Designing a minibinder against EngB

How can a small helical protein cover a greasy patch while also satisfying the charged and polar side chains around it? That is the problem posed by this site on the probable GTP-binding protein EngB from Desulfotalea psychrophila. All structures and binding effects here are computed, not measured.

Target sequence: MNLNDITFLLSVHGLDQLPEDGLPEFAFAGRSNVGKSSLMNTLLRRSGFVKVSGRPGKTQGLNFFQAAEDCMLVDLPGYGFARVSKEMQNNWQKLITSYISEREALKCVVVIIDIRHEPKALDRQLLDWLREQKVPVLPIYTKIDKLSGNQLSRHAAILDAGHGIKKDERILFSSKTGQGRDELIAVLESYLA

Starting binder, 63 residues: EEESEEEKEDAEDEENQPLDRAMNKVEEEVYKAFKKTKGGGSSKAAAALFELLLFLSSLLASL

Backbone model:
Amino acid sequence: MNLNDITFLLSVHGLDQLPEDGLPEFAFAGRSNVGKSSLMNTLLRRSGFVKVSGRPGKTQGLNFFQAAEDCMLVDLPGYGFARVSKEMQNNWQKLITSYISEREALKCVVVIIDIRHEPKALDRQLLDWLREQKVPVLPIYTKIDKLSGNQLSRHAAILDAGHGIKKDERILFSSKTGQGRDELIAVLESYLA
Amino acid sequence: EEESEEEKEDAEDEENQPLDRAMNKVEEEVYKAFKKTKGGGSSKAAAALFELLLFLSSLLASL
């Protein structure tokens, strides 16, 4: 997987705009302000590449980034409370649910959760839905650099229990230190075999 | 460098946490209620509950 050859392909605002490429797709999901853009930029070793322009004006689409001829990284709009209009949020959520339900190229959904916060119903229900849909899920607990080792262990255990996540299913990640980056790459590459 | 964007997201997240926690309490009760009546689910039912929780979150944020 060549992440050095990464380009922004397009921003999708309707199912009719989805690219027809057959490349494997990895979607990135999470609550607004969970650190999804920072994680994606750390993965790509780029600064400000994801979320560089506020691309579709005041609205967010599904942003497709092509990594060489190997795969697509798909940046989904954040969910939950955000400072966006209700109409825009409702439109985006219908697009996301249709994408997850119908997209055959989708190989894995990376679900990003802030390790500092309690289990949230929206995160849990997204995980429940993906499990019922039989879409592979990769949970990532972010911002681990904000916690001491004891807090990290305790918070991870609470999230594992709250979301039904096994220890070996999820990655502990820090955009500040880069911890978890190589493990994330290895898991995504396992889907390209 | 992603520190200024992450710092901005962290500041916004911290400001919104009390509201997010209050909204989550309501969302948790709806989640629990639906799981009691459904037992297990189909992918369509699970998608519908996710969409319902998103709508509820949007409605609560407007209050």
């Amino acid at each position: 997987m060549n992440l050095n050859d990464i380009t922004f392909l397009l921003s999708v605002h309707g199912l009719d705009q989805l690219p027809e490429d057959g490349l494997p797709e990895f979607a990135f999901a999470g609550r607004s302000n969970v650190g999804k853009s920072s994680l994606m930029n750390t993965l790509l070793r780029r600064s400000g590449f994801v979320k560089v322009s506020g691309r579709p004006g005041k609205t967010q689409g599904l942003n497709f980034f092509q990594a060489a001829e190997d795969c697509m990284l798909v940046d989904l709009p954040g969910y939950g409370f955000a400072r966006v209009s209700k109409e825009m949020q409702n439109n985006w959520q219908k697009l996301i649910t249709s994408y997850i339900s119908e997209r055959e190229a989708l190989k894995c959904v990376v679900v990003i959760i802030d390790i500092r916060h309690e289990p949230k119903a929206l995160d849990r229900q997204l995980l429940d839905w993906l499990r019922e849909q039989k879409v592979p899920v990769l949970p990532i607990y972010t911002k681990i650099d904000k916690l001491s080792g004891n807090q990290l262990s305790r918070h991870a255990a609470i999230l594992d229990a709250g979301h039904g996540i096994k220890k070996d299913e999820r990655i502990l990640f820090s955009s500040k230190t880069g911890q978890g980056r190589d493990e994330l790459i290895a898991v995504l590459e396992s889907y390209l075999a | 460098e992603e520190e200024s964007e992450e710092e901005k997201e962290d500041a916004e997240d911290e400001e919104n946490q009390p509201l997010d926690r209050a909204m989550n309490k309501v969302e948790e009760e709806v989640y629990k209620a639906f799981k009691k009546t459904k037992g297990g689910g189909s992918s369509k039912a699970a998608a519908a509950l996710f969409e319902l929780l998103l709508f509820l979150s949007s409605l609560l944020a407007s209050l």

The binder meets the target with two helices. Each design is made from, and compared with, the working design, meaning the best so far.

Q: What does p.Glu27Arg + p.Gly41Pro do?

A: It is strongly disfavored by the calculation. Binder Glu27 only grazes target Ala121 and Leu122, as binder Gly41 does target Glu132, and the variant has no reliable placement. Proline may restrict the loop between the helices, but its effect is not isolated.

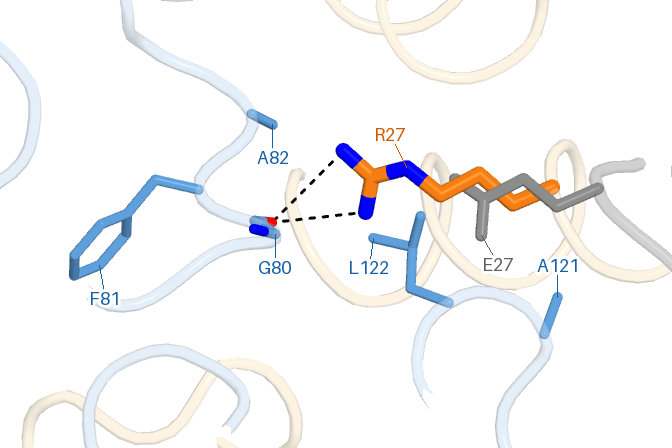
Binder p.Glu27Arg, old side chain gray and new orange, with target Phe81, Ala121 and Leu122 in blue. Each close-up shows one of several predicted models, with close polar atoms joined by dashes; the text counts only contacts that most of the models share.

Q: How does p.Glu51Lys + p.Ala61Pro fare?

A: The predicted effect is strongly negative. Binder Glu51 hydrogen-bonds to target Thr97; lysine still lies against that threonine but instead makes a backbone hydrogen bond with target Gln93. Binder position 61 makes no lasting contact either way, though proline could distort the second helix. Elsewhere, binder Lys35 and Ser43 lose contacts while Glu27 and Glu28 gain them.

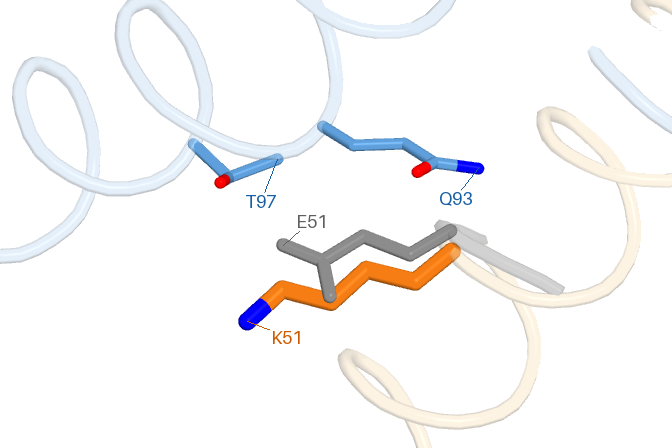
Binder p.Glu51Lys beside target Gln93 and Thr97.

Q: What about p.Glu1Ile + p.Asn16Gly + p.Leu53Glu?

A: It is predicted to destabilize the complex greatly, leaving no dependable structure. Binder Leu53 normally nestles against target Ala121, Leu122 and Gln125, where burying a carboxylate is probably costly. Glycine also removes the binder side chain resting on target Phe81, while binder Glu1 has no regular partner to lose.

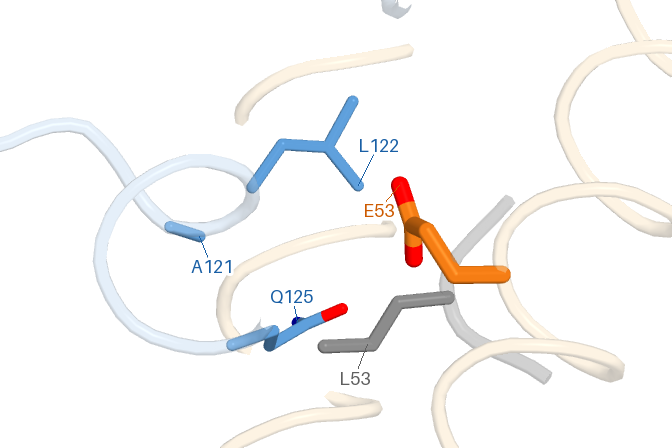
Binder p.Leu53Glu among target Ala121, Leu122 and Gln125.

Q: What follows from p.Arg21Asn + p.Tyr31Arg + p.Leu54Phe?

A: The design is computed to be highly unfavorable, and its contacts are uncertain. Beforehand, binder Arg21 touches target Glu118, and binder Leu54 meets target Tyr79 and Leu122. Binder Tyr31 lies along target Arg124 and Gln125 and hydrogen-bonds to Asp128; arginine there might repel target Arg124.

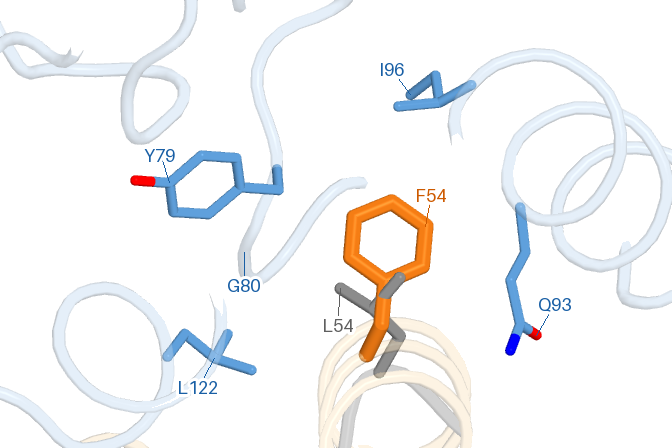
Binder p.Leu54Phe near target Tyr79, Ile96 and Leu122.

Q: What is the effect of p.Glu6Asp + p.Glu27Ser + p.Glu28Met?

A: The predicted effect is about neutral, and the changes are not kept. Binder residue 6 leaves the like charge of target Asp145 and brushes Ser38. Binder Ser27 stays marginal, Met28 settles against target Lys120 and Ala121, and binder Gln17 gains a hydrogen bond to that lysine, all without net benefit.

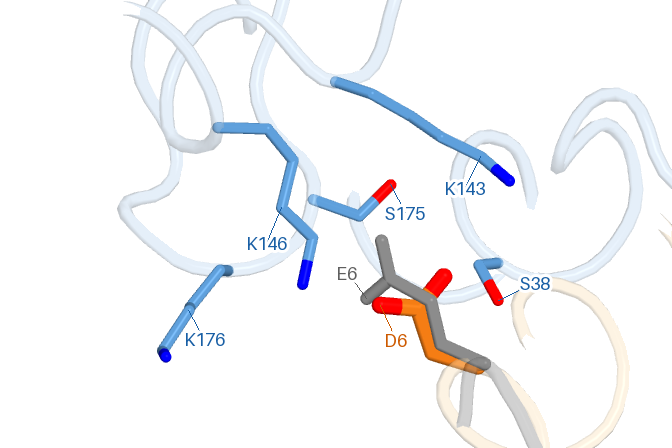
Binder p.Glu6Asp with target Ser38, Lys143 and Lys146.

Q: How does p.Glu12Lys + p.Ala46Val + p.Glu51Asp compare?

A: The calculation strongly disfavors it and finds no convincing arrangement. Lysine reverses the binder charge that pairs with target Arg83. Branched valine may fit poorly against target Trp129 and Glu132, and aspartate may fall short of target Thr97. Any of these could contribute.

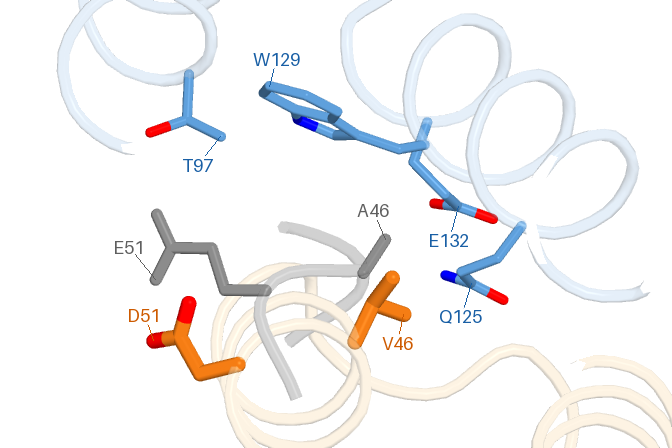
Binder p.Ala46Val + p.Glu51Asp, overlaid on the earlier design's pose, with target Thr97, Trp129 and Glu132.

Q: What happens with p.Glu2Thr + p.Glu28Ala?

A: A large destabilization is predicted. Binder position 2 has no consistent contact before or after, and alanine gives up only a faint touch on target Pro119 and Ala121. These local differences explain little. Farther away, binder Asp13 loses its salt bridge to target Arg116, and binder Ser43 and Glu51 also lose interactions.

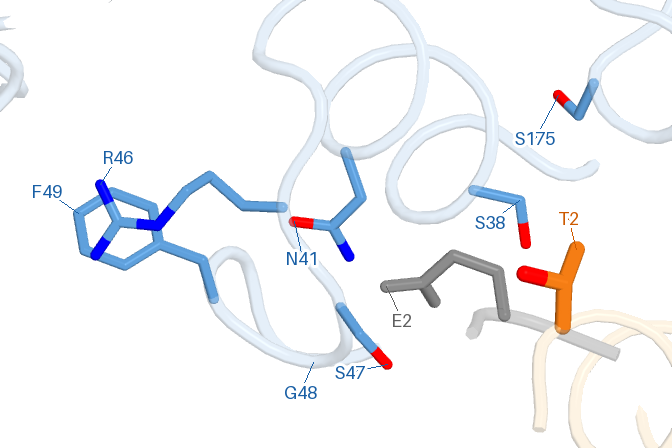
Binder p.Glu2Thr with target Ser38, Asn41 and Arg46.

Q: And p.Glu1Val + p.Glu6Asn?

A: This pair is computed to be very unfavorable, with no trustworthy binding geometry. The contacts do not explain why: binder Glu1 has no stable partner, and replacing Glu6 might be expected to relieve repulsion from target Asp145.

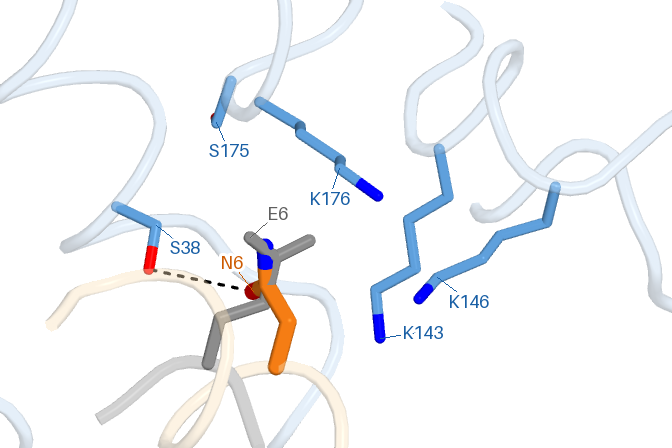
Binder p.Glu6Asn with target Ser38, Lys143 and Lys146.

Q: What comes of p.Asp13Pro + p.Asn24Pro + p.Glu28Asp?

A: The predicted effect is sharply negative, and the binder cannot be placed with confidence. Binder Asp13 ordinarily pairs with target Arg116 and hydrogen-bonds to His117, while binder Asn24 bonds to the target backbone at Pro119 and Ala121. Prolines remove those groups and probably disrupt the first helix. Binder Glu28 is only peripheral.

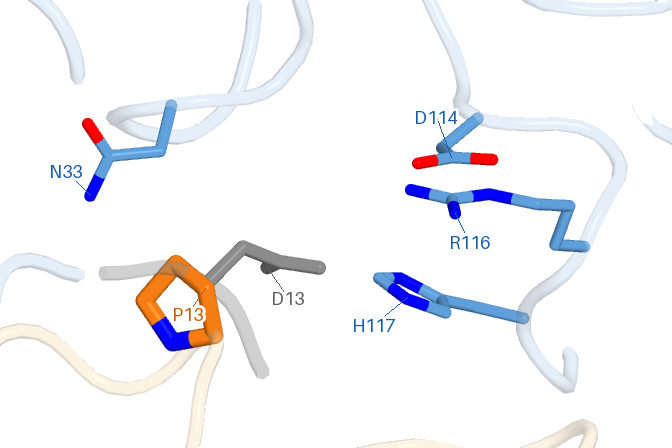
Binder p.Asp13Pro beside target Asp114, Arg116 and His117.

Q: How does p.Ala47Met + p.Glu51Asp turn out?

A: It is heavily disfavored by the calculation, which yields no clear binding mode. Binder Ala47 sits against target Trp129, where methionine may lack room. Shortening binder Glu51 again puts its hydrogen bond to target Thr97 at risk.

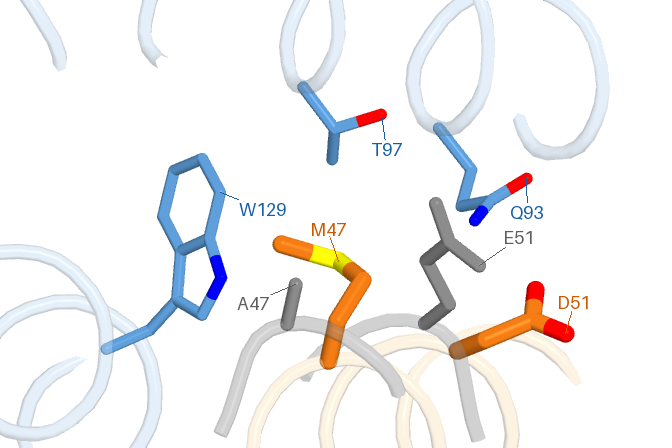
Binder p.Ala47Met + p.Glu51Asp with target Gln93, Thr97 and Trp129.

Q: What does p.Gly41His + p.Leu54Asn bring?

A: It is predicted to destabilize the complex severely, and the new contacts are unresolved. Asparagine puts a polar amide where binder Leu54 covers target Tyr79 and Leu122, plausibly a poor match. Histidine replaces the binder's flexible loop glycine near target Glu132, which could also matter.

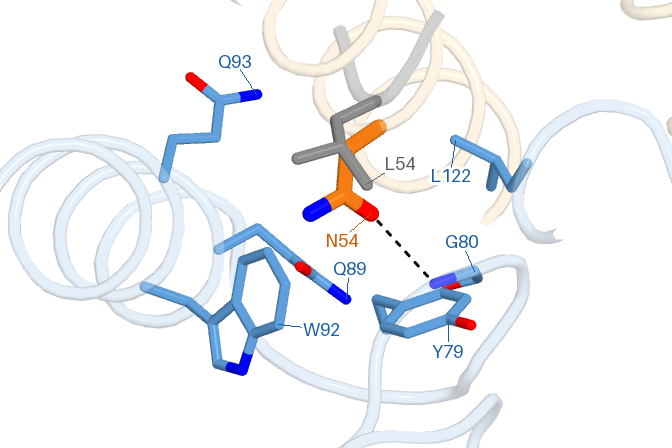
Binder p.Leu54Asn near target Tyr79, Trp92 and Leu122.

Q: Where does p.Asp10Gln + p.Leu54Phe lead?

A: The result is computed to be far less favorable, with no credible pose. Binder Asp10 forms salt bridges with target Arg116, Lys143 and Lys146, which neutral glutamine cannot reproduce. Phenylalanine may also crowd target Tyr79 and Leu122.

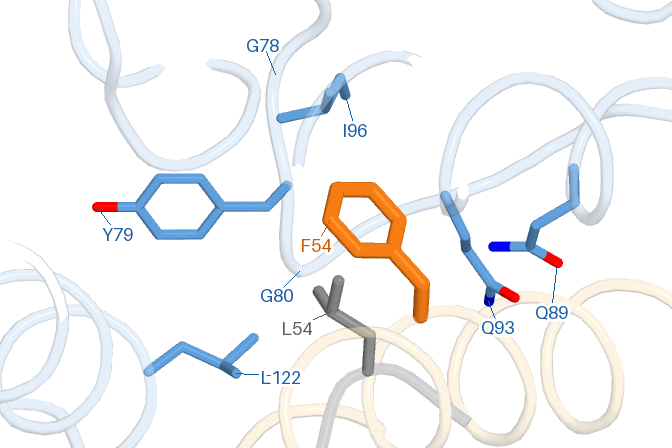
Binder p.Leu54Phe with target Tyr79, Gly80 and Leu122.

Q: What about p.Glu51Gln + p.Ser57Asn?

A: It is favored by the calculation and becomes the working design. Binder Gln51 keeps the hydrogen bond to target Thr97, leans on Gln93 and bonds to its backbone. Glutamine has glutamate's reach but can also donate hydrogen bonds. Where binder Ser57 only skims target Gly80 and Leu122, Asn57 rests against both and hydrogen-bonds to the backbone of target Phe81. Either change, or both, may supply the gain.

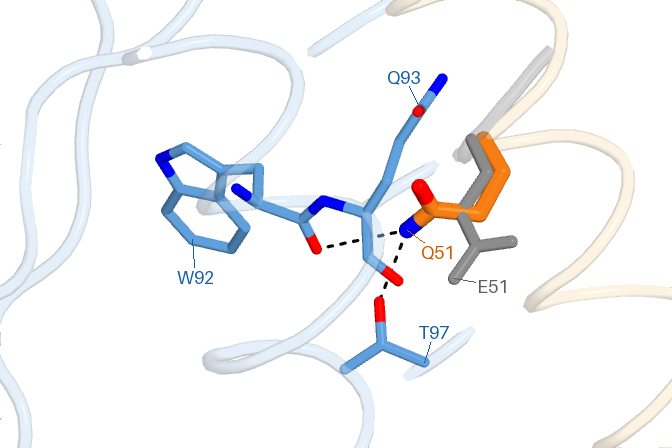
Binder p.Glu51Gln beside target Trp92, Gln93 and Thr97.

Q: How does p.Glu9Tyr + p.Tyr31Arg + p.Leu49Phe fare?

A: Its predicted effect is strongly negative, and the binder's position becomes uncertain. Binder Glu9 and Leu49 touch target Val52 and Gln125, respectively, where aromatic rings may be too bulky. Binder Tyr31 again gives up the ring that lies along target Arg124 and Gln125.

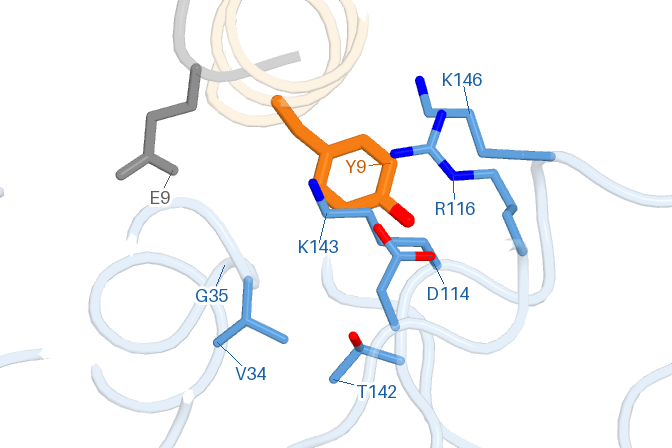
Binder p.Glu9Tyr, overlaid on the earlier design's pose, with target Val34, Arg116 and Lys143.

Q: What happens with p.Ser43Ala + p.Ala46Gln + p.Leu54Met?

A: These changes are predicted to stabilize the complex and are kept. Binder Ala43, like serine, touches target Glu132 and Gln133. Binder Gln46 preserves alanine's contacts with target Gln125, Trp129 and Glu132 and adds a side-chain hydrogen bond to Gln125. Flexible binder Met54 meets target Tyr79 and Leu122, whereas leucine in the working design meets Trp92 and Leu122. Binder Glu28 loses a hydrogen bond to the backbone of target Ala121. No single change can be credited.

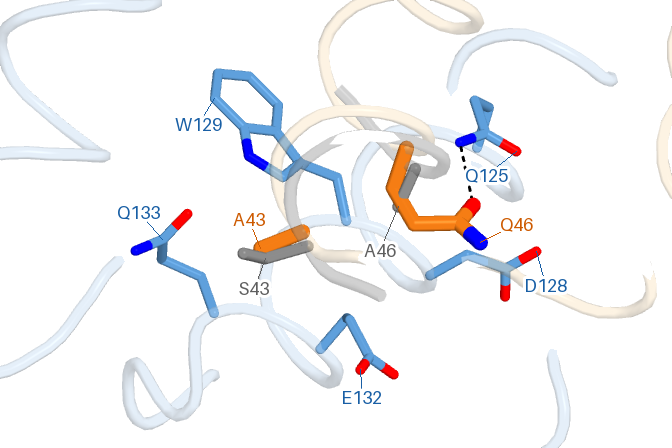
Binder p.Ala46Gln + p.Ser43Ala with target Gln125, Trp129, Glu132 and Gln133.

The best design overall carries p.Ser43Ala + p.Ala46Gln + p.Glu51Gln + p.Leu54Met + p.Ser57Asn: EEESEEEKEDAEDEENQPLDRAMNKVEEEVYKAFKKTKGGGSAKAQAALFQLLMFLNSLLASL

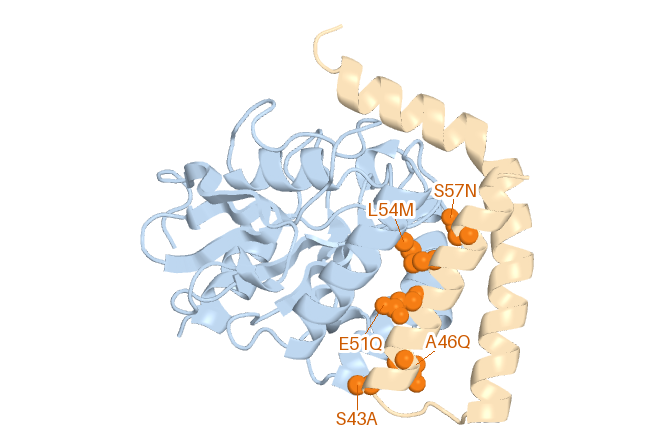
The final complex, target pale blue and binder pale orange, with side chains that differ from the start as orange spheres.

The predictions favor a nonpolar face on the binder's second helix, with Phe50, Leu53 and Met54 covering the target patch around Tyr79, Leu122 and Leu126, and small binder Ala47 against target Trp129. Around it, they favor neutral amides at binder positions 46, 51 and 57, reaching target Gln125, Thr97 and the Phe81 backbone.

On the first helix, the favored design keeps acidic Asp10, Glu12, Asp13 and Asp20 opposite the target's arginines and lysines. Binder Asn24 bonds to the target backbone, and binder Tyr31 and Lys35 engage target Asp128.

Because changes always come in groups, the cautions are inferences. In the binder, the predictions argue against prolines in helices, replacing Gly41 or Tyr31, polar side chains at 53 or 54, phenylalanine at 54, aspartate or lysine at 51, and removing the acids that form salt bridges.